The target was a DUF309 domain-containing protein.

Target sequence: MPSSSFWQGVTQFNQQQFYDCHDTFEELWMEAPIYDRAFYQGLLQIAVGCYHLSNSNWRGAVILLGEGMGRLEKYEPFYYQVNVSQLLDESNQLLDQLKEIGEEEIINWVEHFQATSLPKIVTVKEENNDS

Starting nanobody binder, numbered sequentially along the chain: QVQLQESGGGLVQPGGSLRLSCAASGSDISPYDVGWYRQAPGKQREPVAISLSEVYSMYAEPVKGRFTISRDNAQNKVYLQMNSLKPEDTAVYYCWLFDFDPEEESWGQGTQVTVSS

Structure prediction before any mutation:
């Protein structure tokens, strides 16, 4: 069952406070039962990947996004009220963009990057409203 | 099946240092989470330092800044450098490996670390 700390981590992720978010999900990982560890780890690695992206660290972003997505796959389509499939789709779109531009272009790409391209953790309370 | 063997534990004075080593055999550690847990007398086993990725490691709050985990995937080893040791670091330290699919843990037999004046 997700705790209030989990929902704090979701809020931090969606506000793109990825440094604070990683601290919150680390604590959740350390206390999680074995089946939930990969779920919190996947969220954590996507958040840290996005943090590395904001610091123009292409390699860290690509590795952690890919690994985090791999950890989340078994929790599709929904887990603990999170739309896991949507998070994976959005994370994969970002990862594909990063792989396409390559490491040499990362600084220029980040300077013109729009925050709306970052993945969001969407919940069932937030939205079964799609566009 | 992965087998884990720790080494490097012992008796050390407060403020001292130790380097723990874990040798893995039976499988390549690259795809796994690996790290160190510890268990003090009368306490539950708790995580200390976990290498979640070749580019990301996490640490328990009491050891941040003092302990450093590293992995050597080529030699199939995991290390824990422990600096500025305190009496509360006294515990049995276990090497740990986690395969997230099919969610399996592997544990070493543990190595005793004793920090005492």
């Amino acid at each position: 069952m997700p705790s209030s700390s989990f929902w704090q981590g979701v809020t931090q992720f969606n506000q793109q406070q990825f440094y604070d978010c990683h601290d919150t999900f680390e604590e959740l990982w350390m206390e999680a039962p074995i089946y939930d560890r990969a779920f919190y780890q996947g969220l954590l690695q996507i958040a840290v990947g996005c943090y590395h992206l904001s610091n123009s660290n292409w390699r860290g972003a690509v590795i952690l996004l890919g690994e985090g997505m791999g950890r989340l796959e078994k929790y599709e389509p929904f887990y603990y009220q999170v739309n896991v499939s949507q998070l994976l789709d959005e994370s994969n779109q970002l990862l594909d963009q990063l792989k396409e531009i390559g490491e040499e272009e990362i600084i220029n790409w980040v300077e013109h990057f729009q925050a709306t391209s970052l993945p969001k953790i969407v919940t069932v309370k937030e939205e079964n409203n799609d566009s | 099946q992965v087998q884990l063997q720790e080494s490097g534990g012992g008796l050390v004075q407060p403020g001292g240092s130790l380097r723990l080593s874990c040798a893995a055999s039976g499988s390549d550690i690259s795809p796994y989470d690996v790290g160190w847990y510890r268990q003090a007398p009368g306490k539950q086993r708790e995580p200390v330092a976990i290498s979640l990725s070749e580019v990301y490691s996490m640490y328990a709050e009491p050891v941040k800044g003092r302990f450093t985990i590293s992995r050597d995937n080529a030699q199939n080893k995991v290390y824990l450098q422990m600096n500025s040791l305190k009496p509360e670091d006294t515990a049995v330290y276990y090497c740990w490996l986690f395969d997230f699919d099919p969610e399996e843990e592997s544990w070493g037999q543990g190595t005793q670390v004793t920090v005492s004046s």

All structures and binding outcomes here were predictions from modeled interfaces, not measurements.

## Variant 1: S53F+E54D

The CDR2 replacements S53F+E54D were predicted to be strongly harmful relative to the starting design, which remained the incumbent. Binder S53 had hydrogen-bonded to target E67, and binder E54 had formed a salt bridge with target R59. Phenylalanine lacks the hydroxyl and aspartate has a shorter reach, so either might have contributed, but the variant could not be placed reliably on the target.

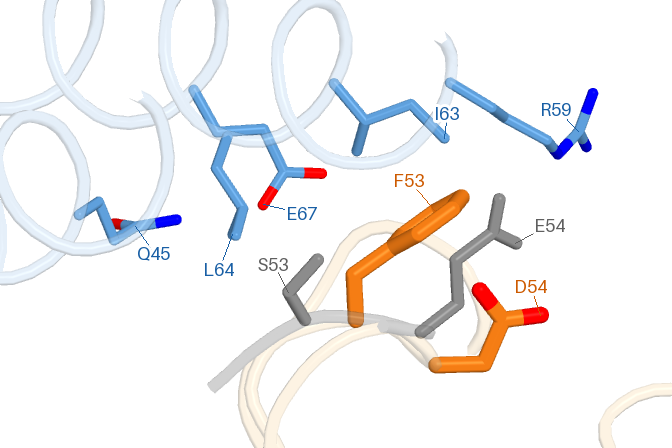
S53F+E54D is shown with old side chains in gray, new ones in orange, and target Q45, R59, I63, L64 and E67 in blue. Dashes in these pictures mark polar contacts in a single prediction; the text follows the consensus of the predictions, so the two can differ.

## Variant 2: S53D+E103F

S53D+E103F was predicted to be very harmful. Binder D53 hydrogen-bonded to target Q45 instead of E67 but still lay against E67, possibly causing charge repulsion. In CDR3, F103 touched target Y35, K74 and Y75 but could not keep the glutamate's salt bridge to K74. Binder D101 formed that bridge instead, while binder L52 lost contact with target W29 and binder F100 lost its backbone hydrogen bond to K74.

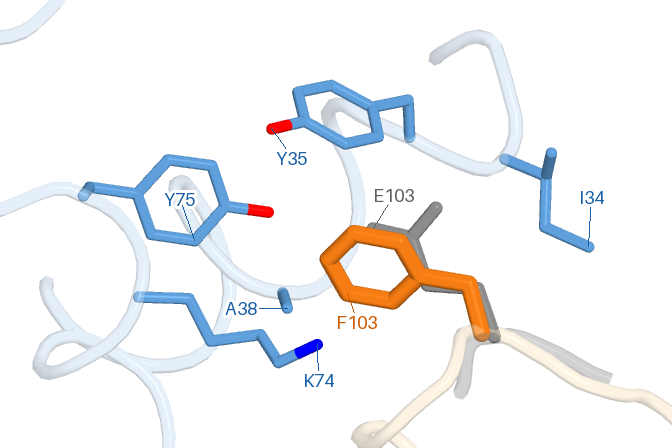
E103F is shown with target I34, Y35, A38, K74 and Y75.

## Variant 3: P31G+F100T

A harmful effect was predicted for P31G+F100T. In CDR1, P31 had only grazed target R71, and glycine made no persistent contact. In CDR3, T100 still rested on R71 but lacked the backbone hydrogen bond to target K74, and binder E103 no longer touched target Y35. These losses or a more flexible CDR1 may have been responsible.

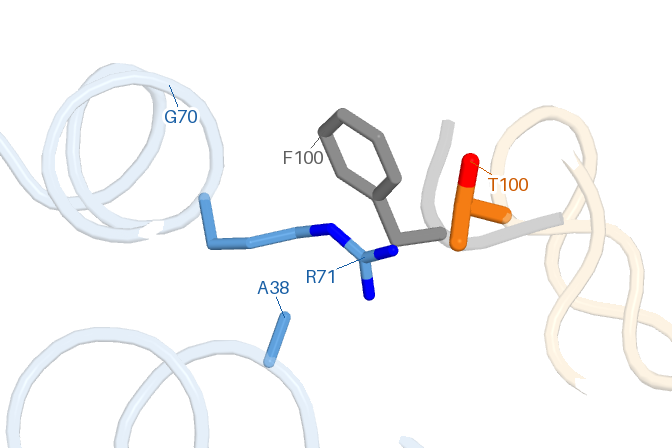
F100T appears beside target A38, G70 and R71.

## Variant 4: S53M+E105D

Combining S53M+E105D was predicted to be severely harmful. No dependable binding arrangement emerged. Methionine removed the hydroxyl that had bonded to target E67, and aspartate shortened a CDR3 side chain that had lain against target I34 and paired with target R37. The two effects could not be separated.

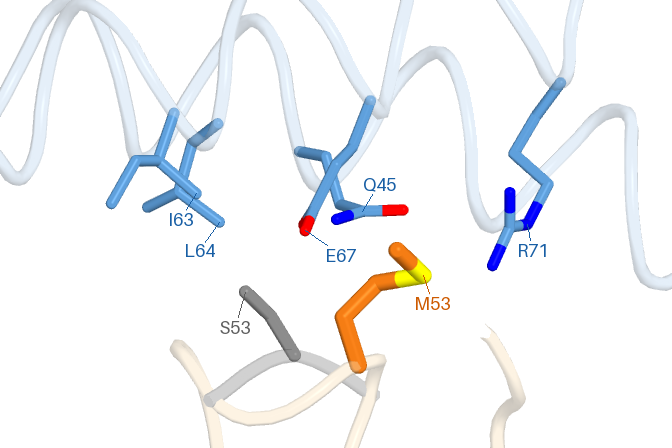
S53M is overlaid on the incumbent's pose, near target Q45, I63, L64, E67 and R71.

## Variant 5: D33N+Y59S

D33N+Y59S was predicted to be helpful, and this variant became the incumbent. In CDR1, N33 kept the hydrogen bond to target Q41 but gave up the aspartate's salt bridge with target R71. Binder position 59 only brushed target M30 before and after.

Elsewhere, framework K64 gained a salt bridge with target E26. Binder E54 lost its bridge to target R59, binder F100 its backbone bond to target K74, and binder E103 its contact with target Y35. The contacts alone did not explain the gain, although they suggested that position 33 did not need a charge.

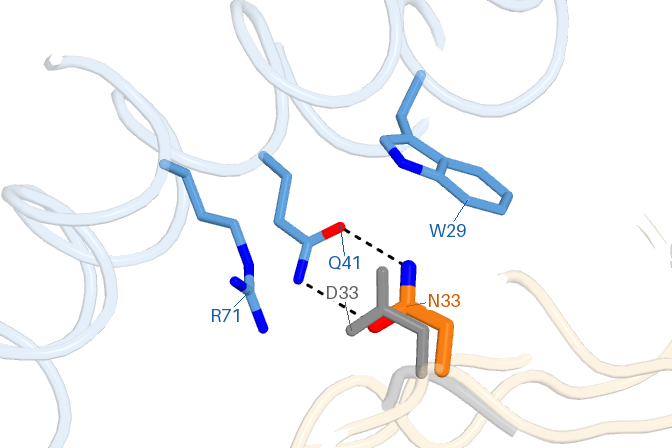
D33N is shown with target W29, Q41 and R71.

## Variant 6: I50M+L52T

Against the new incumbent, I50M+L52T was predicted to be highly harmful. Binder I50 and L52 had both pressed against target W29, with L52 also reaching target Q41. A flexible methionine and a smaller, polar threonine may have covered the indole ring poorly, but the modeled complex was too uncertain to show new contacts.

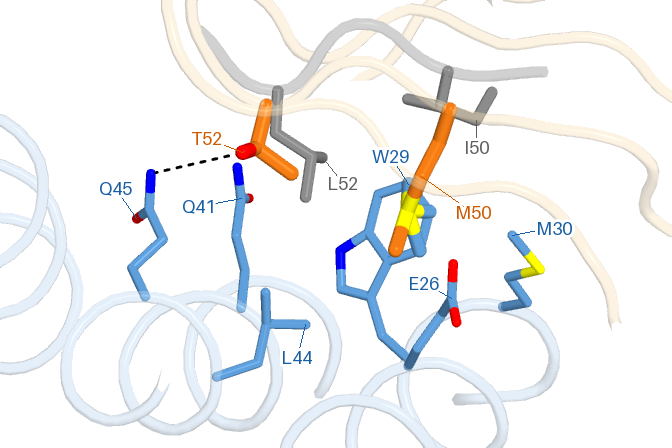
I50M+L52T appears among target E26, W29, M30, Q41, L44 and Q45.

## Variant 7: N33A+F100W

The prediction for N33A+F100W was strongly harmful. Binder A33 lost the hydrogen bond to target Q41 and had no stable contact in its place. Binder W100 kept the phenylalanine's contacts with target A38 and R71 and extended to Q41. The larger ring may have fitted poorly, or simply failed to compensate for the missing polar bond.

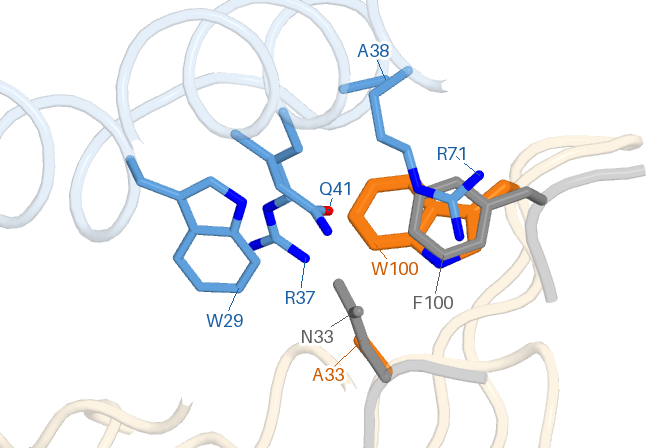
N33A+F100W is shown with target W29, R37, A38, Q41 and R71.

## Variant 8: Y56F+S59Y

Y56F+S59Y, which restored the original residue at position 59, was predicted to be very harmful. Binder F56 nestled among target H22, L44, V48 and L64 but lacked the hydroxyl that had bonded to target E26. Binder Y59 hardly reached target M30. The framework also lost the K64 salt bridge to E26 and the Y37 hydrogen bond to target R37. The missing hydroxyl was a plausible cause, though the reversion may have contributed.

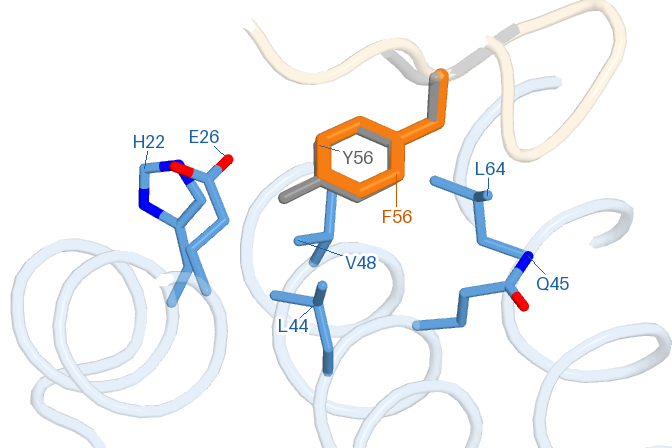
Y56F is surrounded by target H22, E26, L44, Q45, V48 and L64.

## Variant 9: W96E

On its own, W96E was predicted to be severely harmful. Binder W96, at the base of CDR3, had rested against target W29, and the variant had no well-defined docking position. Placing a carboxylate beside that aromatic surface probably carried a cost, because charged groups are difficult to strip of water.

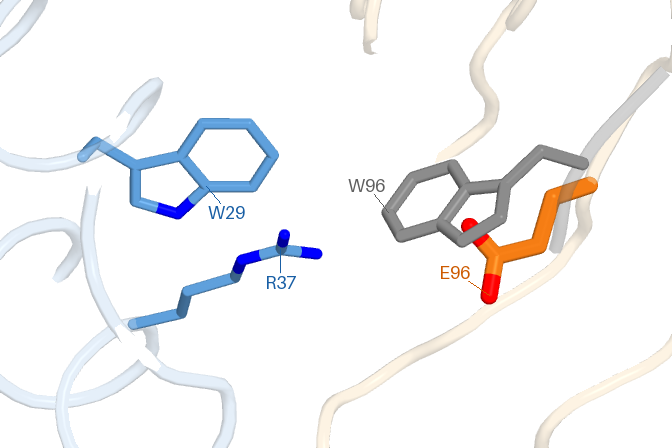
W96E appears beside target W29 and R37.

## Variant 10: S53N+F98I

A strongly harmful result was predicted for S53N+F98I. Binder N53 preserved the hydrogen bond to target E67, whereas I98 in CDR3 lost the phenylalanine's contact with target I34. Binder V55 also parted from target I63, and binder F100 from target A38. Keeping the polar bond was apparently insufficient when the nonpolar fit loosened in both loops.

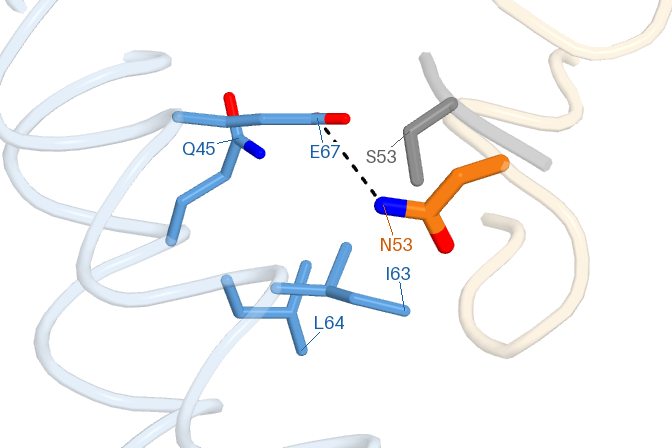
S53N is shown with target Q45, I63, L64 and E67.

## Variant 11: I50N+F100T

I50N+F100T was predicted to be harmful. Binder N50 still touched target W29, although an amide probably suited the ring less well than isoleucine. Binder T100 kept target A38, left R71 and made a backbone hydrogen bond to K74. Binder L52 gained a backbone bond to target Q41, and binder E103 regained target Y35. Against these gains, binder V55 lost target L64, and the salt bridge from binder E105 to target R37 disappeared.

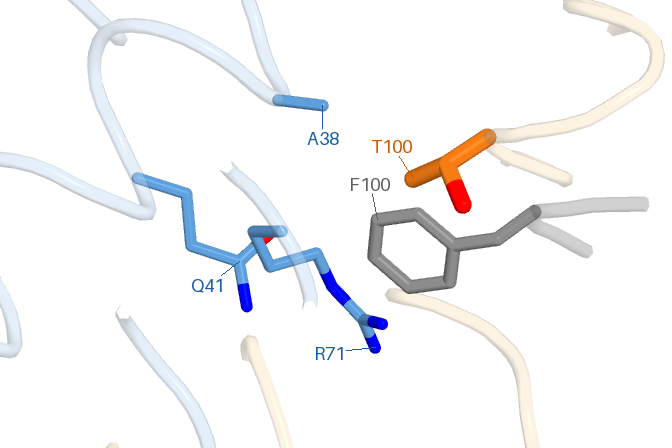
F100T appears with target A38, Q41 and R71.

## Variant 12: I50W+Y56D

The pair I50W+Y56D was predicted to be highly harmful, and it yielded no trustworthy complex. Tryptophan may have been too bulky where binder I50 had met target W29. Aspartate removed the ring that had contacted target L44 and V48, and it would have brought a negative charge near target E26, the tyrosine's hydrogen-bond partner.

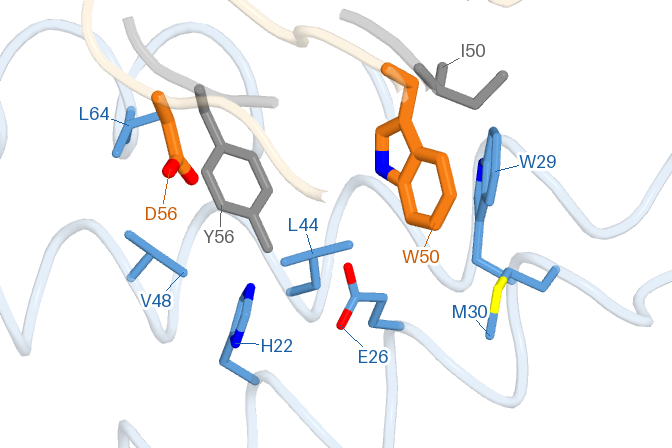
I50W+Y56D is shown with target H22, E26, W29, M30, L44, V48 and L64.

## Variant 13: F100P

The single replacement F100P was predicted to be helpful and joined D33N+Y59S in the incumbent. Binder P100 gave up target A38, stayed against R71 and restored the backbone hydrogen bond to K74. New backbone bonds linked binder P31 to target R71 and binder L52 to target Q41, while binder Y56 gained contact with target L64. Proline restricts backbone rotation, so it may have held CDR3 in a shape that let the other loops settle closer.

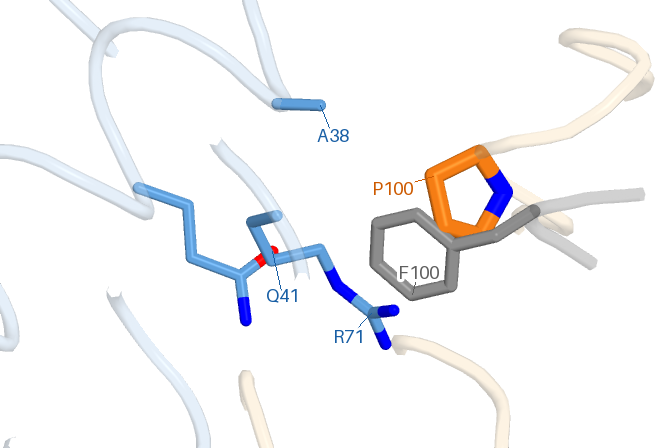
F100P appears beside target A38, Q41 and R71.

## Variant 14: N33S

In the updated incumbent, N33S was predicted to be harmful. Binder N33 had hydrogen-bonded to target Q41, which serine scarcely reached. The backbone bond from binder L52 to Q41 and the salt bridge from binder K64 to target E26 were also lost. Although polar, serine seemed too short for this site.

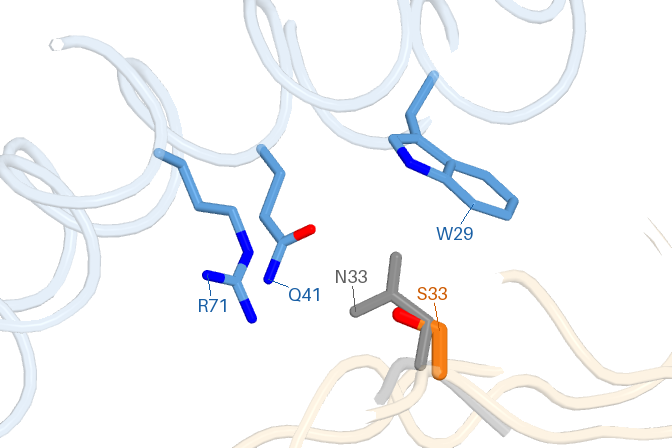
N33S is shown with target W29, Q41 and R71.

## Variant 15: S53T+Y56F

S53T+Y56F was predicted to be very harmful. The binder's placement became uncertain, so new contacts could not be assigned. Threonine added a methyl group where binder S53 had bonded to target E67, and phenylalanine again removed the hydroxyl directed at target E26. Both variants containing Y56F thus fared badly, though neither isolated it.

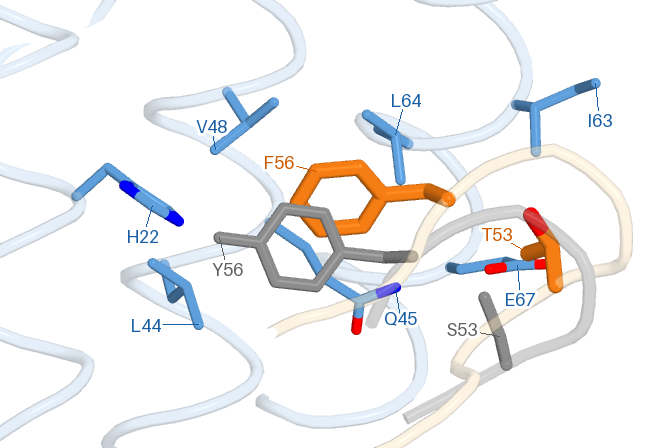
S53T+Y56F appears among target H22, L44, Q45, V48, I63, L64 and E67.

## Variant 16: P100I

For P100I, the predicted effect was strongly harmful. Binder I100 retained both the contact with target R71 and the backbone bond to target K74. The losses lay in other loops, at the backbone bonds from binder P31 to R71 and from binder L52 to target Q41. This supported the inference that proline acted through the binder's overall seating more than through its own contacts.

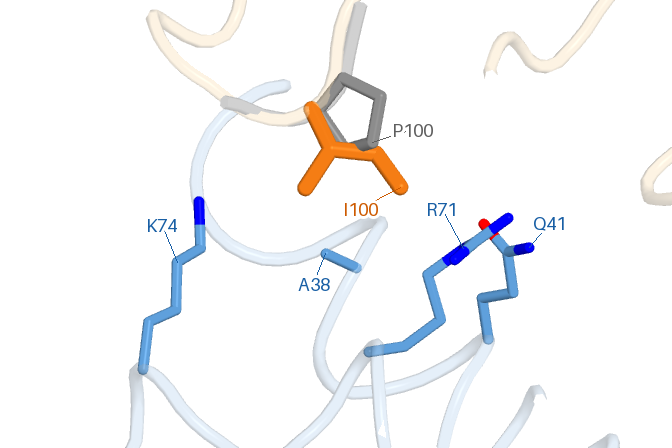
P100I is shown with target A38, Q41, R71 and K74.

## Variant 17: V55N+W96L

V55N+W96L was predicted to be helpful, and both replacements were carried forward. Binder V55 had touched target I63 and L64, whereas N55 kept I63 and lay against target E67, forming a hydrogen bond to it. Binder L96 lost the tryptophan's contact with target W29 and only skimmed target R37, while binder N33 came into contact with W29. The added bond may have driven the gain, but neither replacement was tested alone. The contrast with W96E suggested that charge, more than loss of the ring, had caused the earlier harm.

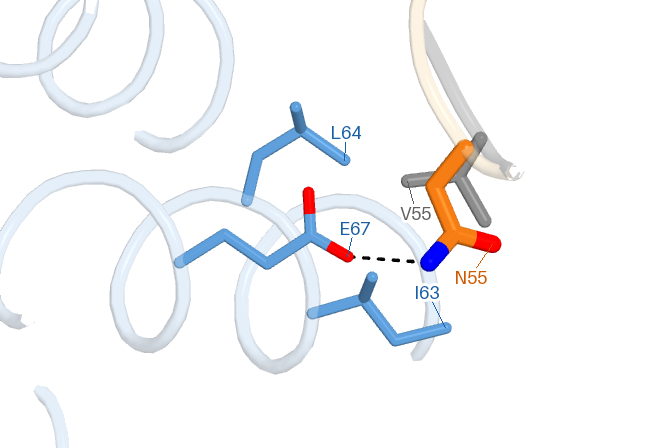
V55N appears beside target I63, L64 and E67.

## The resulting design

Variant 17 was the best overall. It carried D33N+V55N+Y59S+W96L+F100P, had a confidently modeled interface, and was predicted to bind far better than the starting design.

Final sequence: QVQLQESGGGLVQPGGSLRLSCAASGSDISPYNVGWYRQAPGKQREPVAISLSENYSMSAEPVKGRFTISRDNAQNKVYLQMNSLKPEDTAVYYCLLFDPDPEEESWGQGTQVTVSS

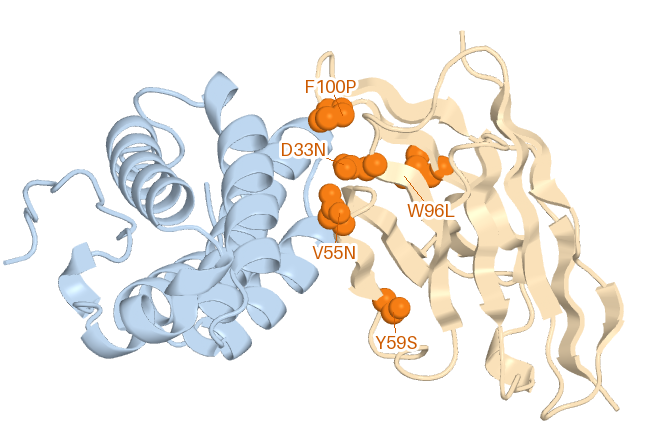
The whole final complex is shown with the target in pale blue, the binder in pale orange, and side chains that differ from the start as orange spheres.

## What the predictions favored

On this helical target surface, the predictions favored nonpolar packing combined with well-placed, neutral hydrogen-bonding groups. In CDR2, aliphatic I50 and L52, together with M58, covered target W29. Binder Y56 offered a ring to target L44, V48 and L64 and a hydroxyl to E26. Binder S53 and N55 supplied compact, uncharged partners for target E67, and binder N33 was long enough to bond to target Q41.

In CDR3, the preferred design had proline at position 100 beside target R71 and K74, aromatic F98 against target I34, and a nonpolar residue at position 96. It also retained salt bridges from binder K64, E103 and E105 to target E26, K74 and R37, respectively.

Single replacements argued most directly against glutamate at binder position 96, serine at 33, and isoleucine or phenylalanine in place of P100. With less certainty, because the replacements came in pairs, the predictions also disfavored enlarging binder S53, removing the hydroxyl or ring of Y56, and disturbing I50, L52, F98 or the acidic E103 and E105.